The target is a bacterial gas vesicle protein, with the sequence: MALKFAEAIKKARTELETIIGLELGSTISAHPDGDGWRVTLEAVEKKSIPDSMDILGIFEVNLDGNGDISEFNRVRMRKRIDMDENA

The starting nanobody, numbered sequentially along its chain, is: QVQLQESGGGLVQPGGSLRLSCAASGFTLSVYLMSWVRQAPGEGREWVSYISRDGSTTYYADSVKGRFTIARDNVKNTLYLLMDSLKSDDTAVYYCARVTNISWDGEFRPYPTVWGQGTQVTVSS

Co-folded model of the target and the binder:
């Protein structure tokens, strides 16, 4: 059974956090891709002082039609204080 | 249910050949990097080969390079390992594995997510 939008986001976040062991930030986007999904997420790669200077990784997570991750990559990095250019 | 099922193993003399097959069900093979891994009894698992999603890039362990060929047929949802010039050291249970491609720190990090049950290959004189 194909995943709905909210289920895809939840699956991507849970699986990604398990694999990389980082604190997740926002979900930036989620789009259908074939029978699956492409979900873009933030995760905290380096905590800083103050936390507005935290370094965030922006990850693209590809899910298959079952919601299993087929691939994920860090597509860019940004400081928390900076605006996400993809927004 | 996601499954991988290997077949094609058996007993073969040194210098012989075998073709292993791995049938995938419950998922789309073409979106995954795929691999063969082997394990002799009482030993750890040894990475044998992997193949990119479209089949354009292949990698082999030094111990099998030039003797083994990995191939995939994404239409049939099937992975293959062609083994030539077999040696006694190749005796093992051979597993196919579905791999999630992880590259977030600049290094390739294959992450096996699904394993088959394995097929026994025995090379004996």
């Amino acid at each position: 059974m194909a995943l709905k939008f909210a289920e895809a986001i939840k699956k991507a976040r849970t699986e990604l956090e398990t694999i990389i062991g980082l604190e997740l930030g926002s979900t930036i986007s989620a789009h259908p891709d074939g029978d699956g999904w492409r979900v873009t997420l933030e995760a905290v790669e380096k905590k800083s002082i103050p936390d507005s200077m935290d370094i965030l990784g922006i990850f693209e997570v590809n899910l298959d039609g079952n919601g299993d991750i087929s691939e994920f990559n860090r597509v860019r990095m940004r400081k928390r204080i900076d605006m996400d250019e993809n927004a | 249910q996601v499954q991988l099922q290997e077949s094609g193993g058996g007993l073969v003399q040194p210098g012989g050949s075998l073709r292993l097959s791995c049938a995938a069900s419950g998922f789309t093979l073409s979106v995954y990097l795929m691999s063969w891994v082997r394990q002799a009894p009482g030993e750890g698992r040894e990475w044998v080969s992997y193949i990119s999603r479209d089949g354009s890039t292949t990698y082999y362990a030094d111990s099998v390079k030039g003797r083994f060929t990995i191939a995939r047929d994404n239409v049939k949802n099937t992975l293959y390992l062609l083994m030539d010039s077999l040696k006694s050291d190749d005796t093992a249970v051979y597993y196919c594995a579905r791999v999630t491609n992880i590259s977030w720190d600049g290094e390739f990090r294959p992450y096996p997510t699904v394993w088959g049950q394995g097929t026994q290959v025995t090379v004996s004189s």

All structures and binding outcomes here are computational predictions, not measurements.

The first variant, Y32E, ranks worse than the starting sequence, which remains the working design. In the binder's CDR1, Tyr32 hydrogen-bonds to target Asp64 and rests against Asp64 and Ser70. With glutamate there, no reliable complex is predicted, plausibly because the ring is gone and a negative charge faces an aspartate.

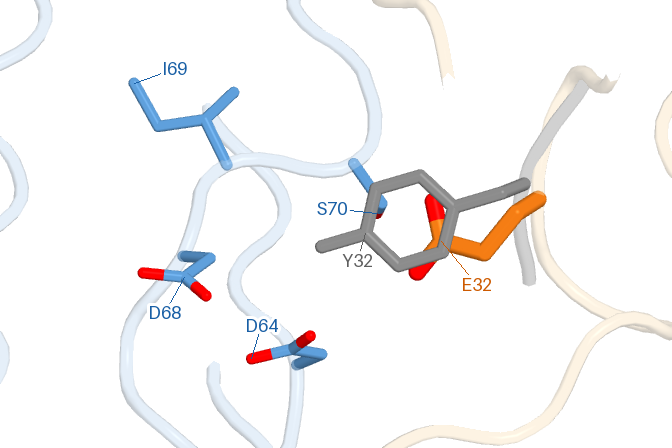
Y32E is overlaid on the working design near target Asp64 and Ser70, with the old side chain gray, the new one orange and target residues blue. Throughout, dashed lines are the polar contacts of just the one model drawn; the description keeps to bonds found in a majority of the models.

G26D/Y111K also ranks worse. Binder Gly26 normally makes a backbone hydrogen bond to target Asn66, while Tyr111 in CDR3 covers target Ile19. The variant's placement is uncertain, and either new charged side chain could be responsible.

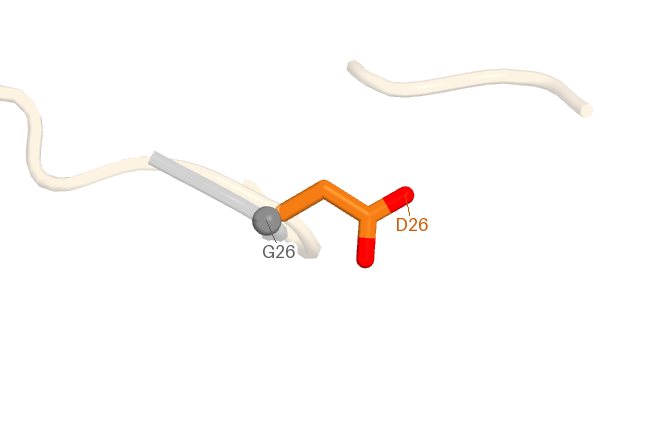
G26D is overlaid on the working design, with no target residue near enough to draw.

F27A ranks below the working design. Binder Phe27 only grazes target Asp64 and Asn66, so its contacts hardly explain why alanine leaves no dependable binding mode. The ring may instead support the shape of CDR1.

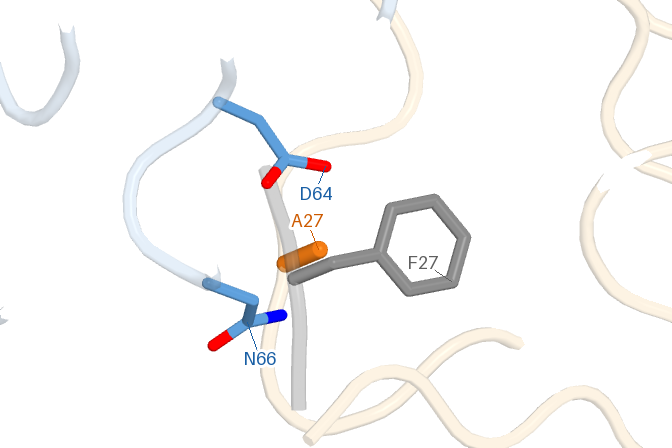
F27A is shown beside target Asp64 and Asn66.

Y32N/Y111F ranks worse as well. It removes both the binder's ring beside target Asp64 and Ser70 and the hydroxyl of the ring on target Ile19. The complex is poorly defined, and the two effects cannot be separated.

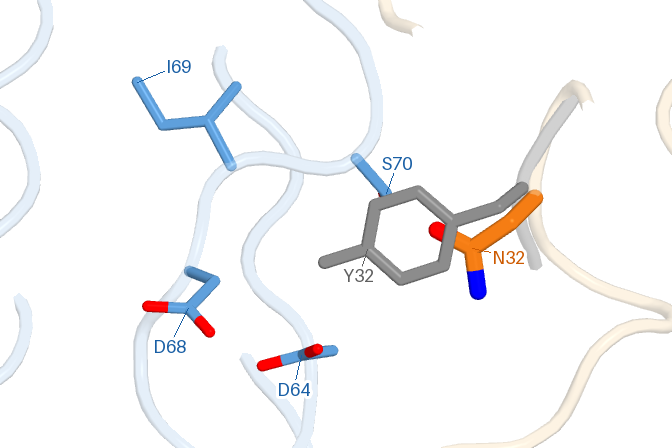
Y32N is overlaid on the working design near target Asp64, Asp68 and Ser70.

V31S/T100I ranks better and becomes the working design. Binder Ser31 makes less contact with target Ser70 than valine does. In CDR3, Ile100 stays against Ser70 but gives up threonine's hydrogen bond to the target Ile69 backbone. Binder Arg53 and Ile102 gain packing with target Glu71 and Ile19, respectively, while binder Asn101 loses its Glu71 contact and its backbone bonds to Ser70 and Phe72. Added nonpolar contact may outweigh these losses, though neither edit can be credited alone.

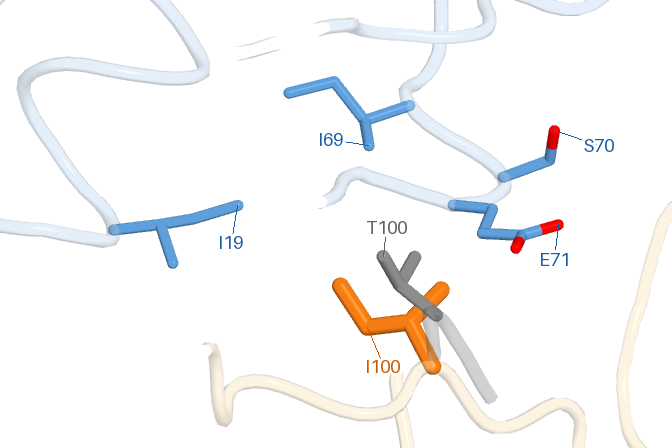
T100I is shown among target Ile19, Ile69, Ser70 and Glu71.

N101W ranks far worse. Binder Asn101 now only brushes target Phe72, and with tryptophan the nanobody cannot be placed reliably. A bulky, rigid ring probably fits poorly where CDR3 approaches the target strand.

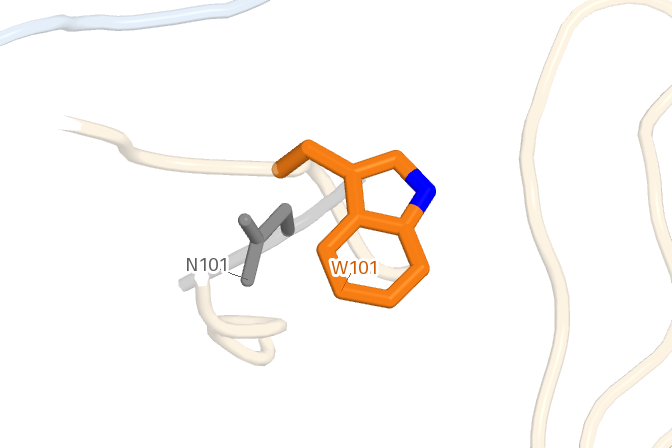
N101W is shown with no target residue close enough to draw.

With W104K, the design ranks worse. Binder Trp104 lies against target Ile20, Phe59, Phe72 and Arg74, whereas lysine retains only Arg74, bringing like charges together. Binder Arg98 also loses its salt bridge to target Asp68. New backbone bonds to Phe72 apparently cannot make up for this and for uncovering a hydrophobic patch.

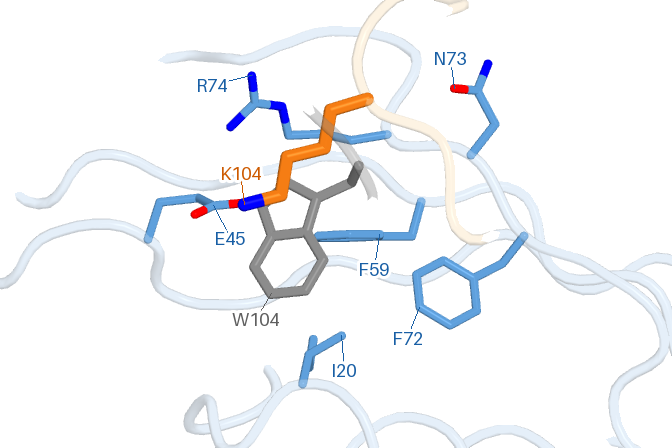
W104K is shown with target Ile20, Phe59, Phe72 and Arg74.

N101K ranks far better and is carried forward. Where asparagine makes only a glancing contact, binder Lys101 forms backbone hydrogen bonds with target Ser70 and Phe72 and lies along Glu71. Binder Ser103 also pairs with the Phe72 backbone. A flexible, positive side chain plausibly suits the acidic Glu71 while letting CDR3 align with the strand, although no salt bridge from the lysine is modelled.

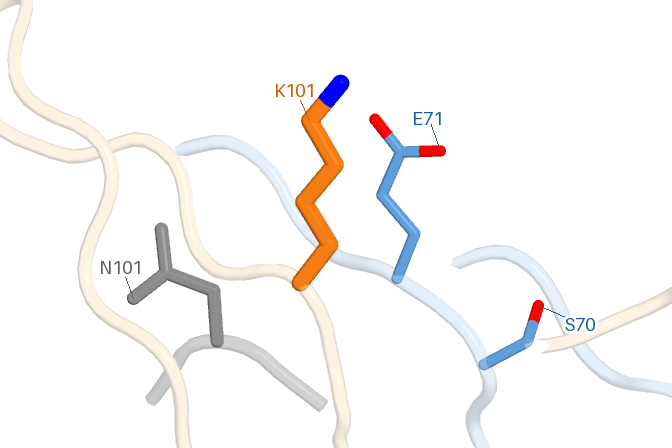
N101K is shown beside target Ser70 and Glu71.

I100F ranks far worse than this new working design. Binder Ile100 now nestles against target Ile69, Glu71 and Phe72. Phenylalanine yields no trustworthy complex, suggesting that the space is too tight for an aromatic ring.

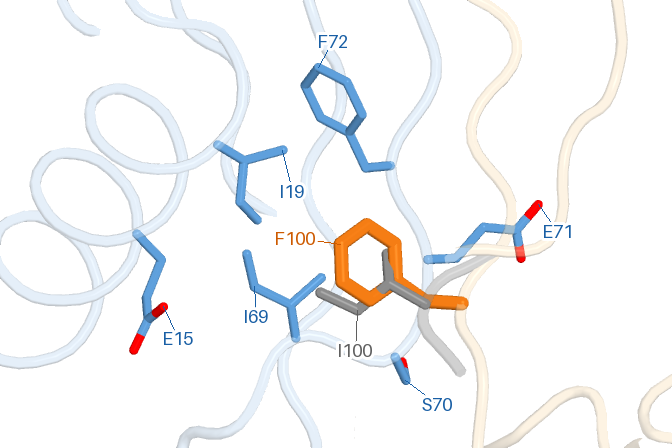
I100F is shown among target Ile19, Ile69, Glu71 and Phe72.

I100L ranks about the same, so isoleucine stays. Leucine keeps only the contact with target Ile69, and binder Tyr111 leaves target Ile19. Gains elsewhere may compensate, including a salt bridge from binder Arg98 to target Asp64 and hydrogen bonds from binder Thr28 and Ser31 to target Asp35 and Ser70, respectively.

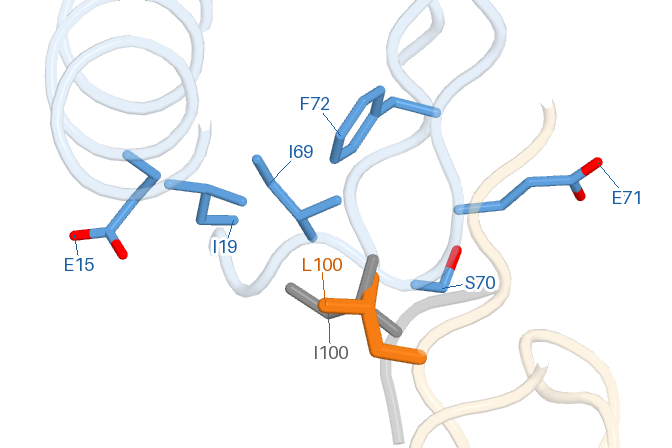
I100L is shown among target Ile19, Ile69, Glu71 and Phe72.

Y32F leaves the ranking essentially unchanged and is not adopted. Binder Phe32 loses the hydrogen bond to target Asp64 but still rests on Asp64 and Ser70, which implies that the ring matters more than its hydroxyl.

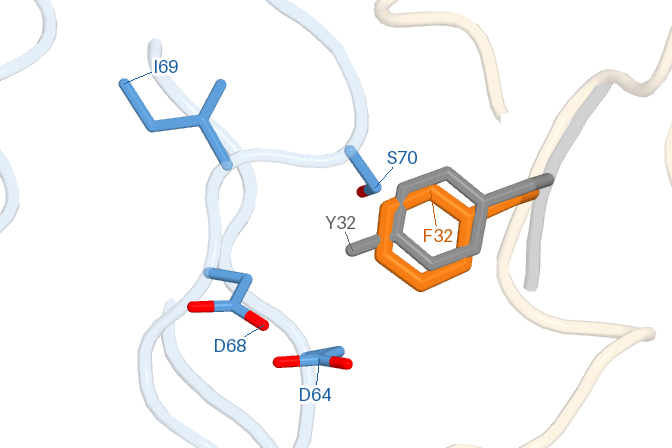
Y32F is shown near target Asp64 and Ser70.

S31G/D105R ranks far worse. Binder Ser31 has only marginal contact with target Ser70, but Asp105 in CDR3 forms a salt bridge with target Arg74. Charge repulsion could explain why no clear binding mode remains, although glycine may also loosen CDR1.

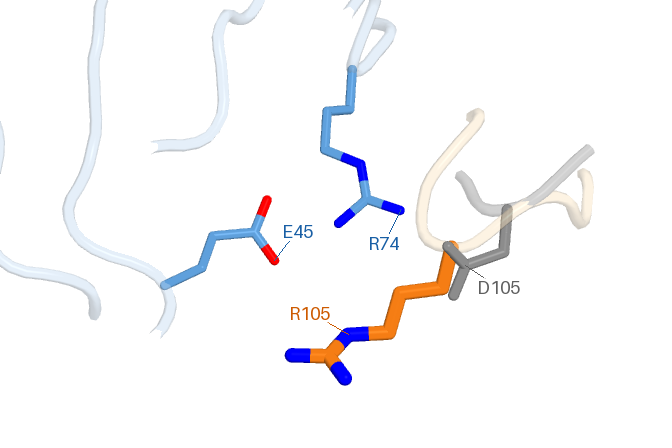
D105R is shown with target Glu45 and Arg74.

I102L/W104L likewise ranks far worse. Binder Ile102 sits on target Phe72, and Trp104 spans the patch that includes target Ile20 and Phe59. The two leucines give no credible complex, so hydrophobicity alone seems insufficient without suitable size or shape at one or both positions.

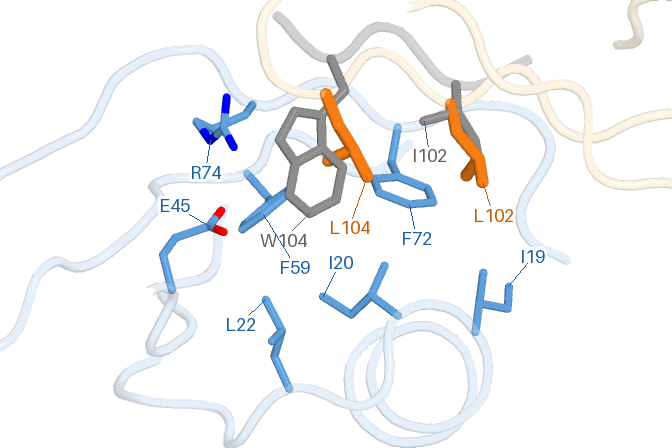
I102L and W104L are shown with target Ile20, Phe59, Phe72 and Arg74.

S103T ranks better and joins the working design. Like serine, binder Thr103 pairs with the backbone of target Phe72 and Arg74 and contacts Asn73, but binder Asp105 now adds a backbone bond to Arg74. Threonine's branched side chain favors extended conformations and may steady this pairing.

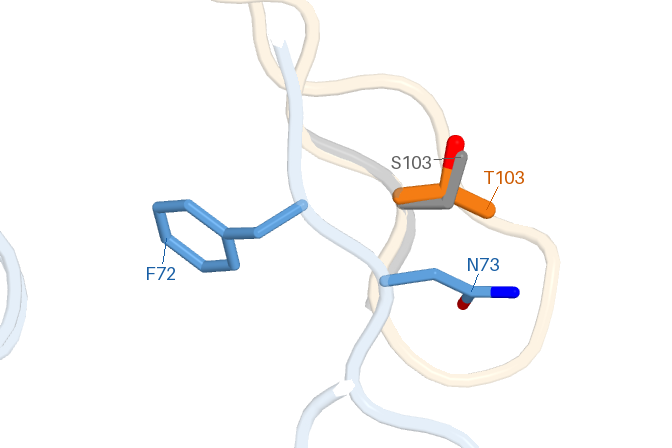
S103T is shown beside target Phe72 and Asn73.

F27Y ranks worse. Binder Tyr27 contacts target Asp64 and Asn66 more fully than phenylalanine does, but the backbone bond from binder Gly26 to Asn66 disappears. Accommodating the hydroxyl may shift CDR1 unfavorably.

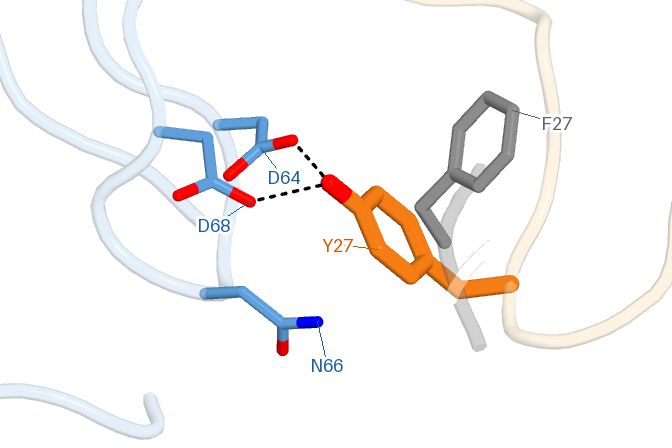
F27Y is shown with target Asp64, Asn66 and Asp68.

Y32Q/V99I ranks below the working design too. Binder Gln32 hydrogen-bonds to target Asp64 and the Ile69 backbone but lacks tyrosine's packing on Asp64. Binder residue 99 only skims target Ser70 before and after. The added polar contacts may be a poor substitute for the ring, though Ile99 could also carry a cost.

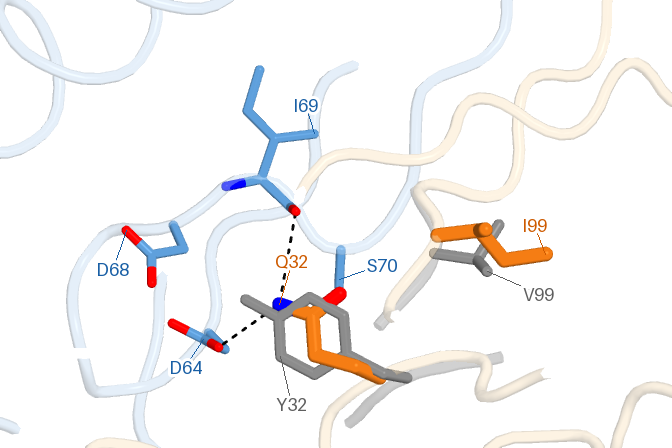
Y32Q and V99I are shown near target Asp64, Ile69 and Ser70.

Y32F, now made alongside Thr103, again ranks about the same, and tyrosine is retained. As before, the ring stays on target Asp64 and Ser70 without the hydrogen bond, and this time binder Arg98 gains packing against target Asp68.

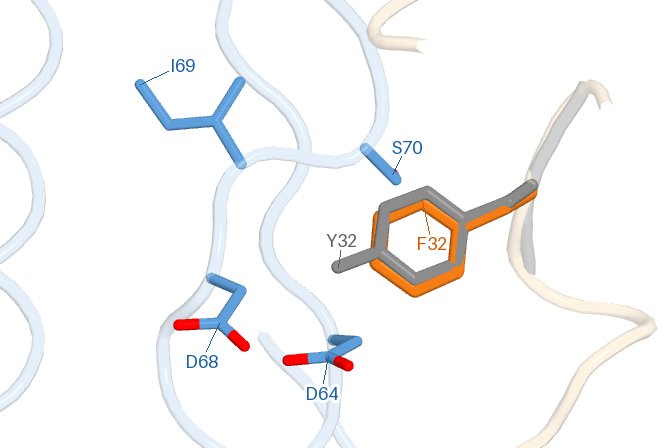
Y32F is shown with target Asp64, Asp68 and Ser70.

V99I/D105L ranks worse. Binder Leu105 still touches target Arg74 but loses both aspartate's salt bridge and its backbone bond, while binder residue 99 remains peripheral. The lost bonds are the likelier cause, although V99I is never tested alone.

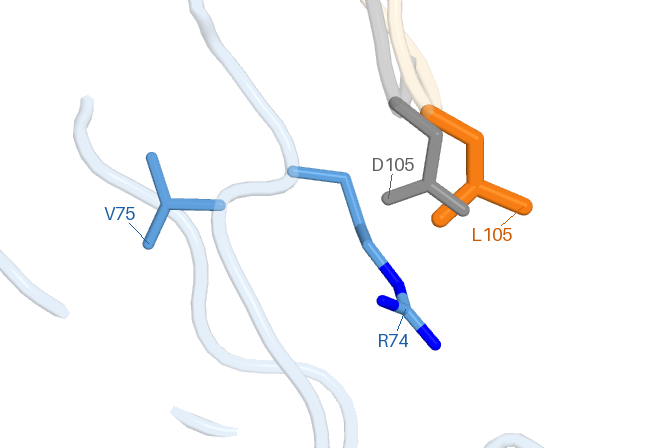
D105L is shown beside target Arg74 and Val75.

The best design overall carries V31S/T100I/N101K/S103T and ranks far better than the start, with a confidently predicted interface. Its sequence is: QVQLQESGGGLVQPGGSLRLSCAASGFTLSSYLMSWVRQAPGEGREWVSYISRDGSTTYYADSVKGRFTIARDNVKNTLYLLMDSLKSDDTAVYYCARVIKITWDGEFRPYPTVWGQGTQVTVSS

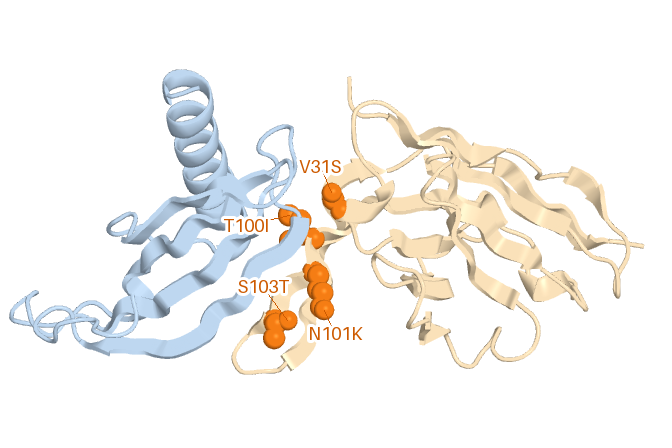
The final complex is shown with the target pale blue, the binder pale orange and the side chains that differ from the start as orange spheres.

Against this target, the predictions favor a CDR3 that pairs backbone to backbone with the strand from Ser70 to Arg74, through binder positions 101, 103 and 105. The preferred side chains are isoleucine or leucine at 100 against target Ile69, lysine at 101 beside Glu71, threonine at 103 against Asn73, and tryptophan at 104 over Ile20 and Phe59. Binder Ile102 on target Phe72 and binder Asp105 opposite Arg74 also appear worth keeping, though that evidence comes from paired edits. In CDR1, the predictions favor phenylalanine at 27 and either tyrosine or phenylalanine at 32. Binder Arg53 and Arg98, which are never edited, supply salt bridges to target Glu71 and Asp68.

The predictions disfavor large aromatic residues at binder positions 100 and 101, removal of the rings at 27, 32 or 104, negative charge facing target Asp64, and positive charge facing target Arg74.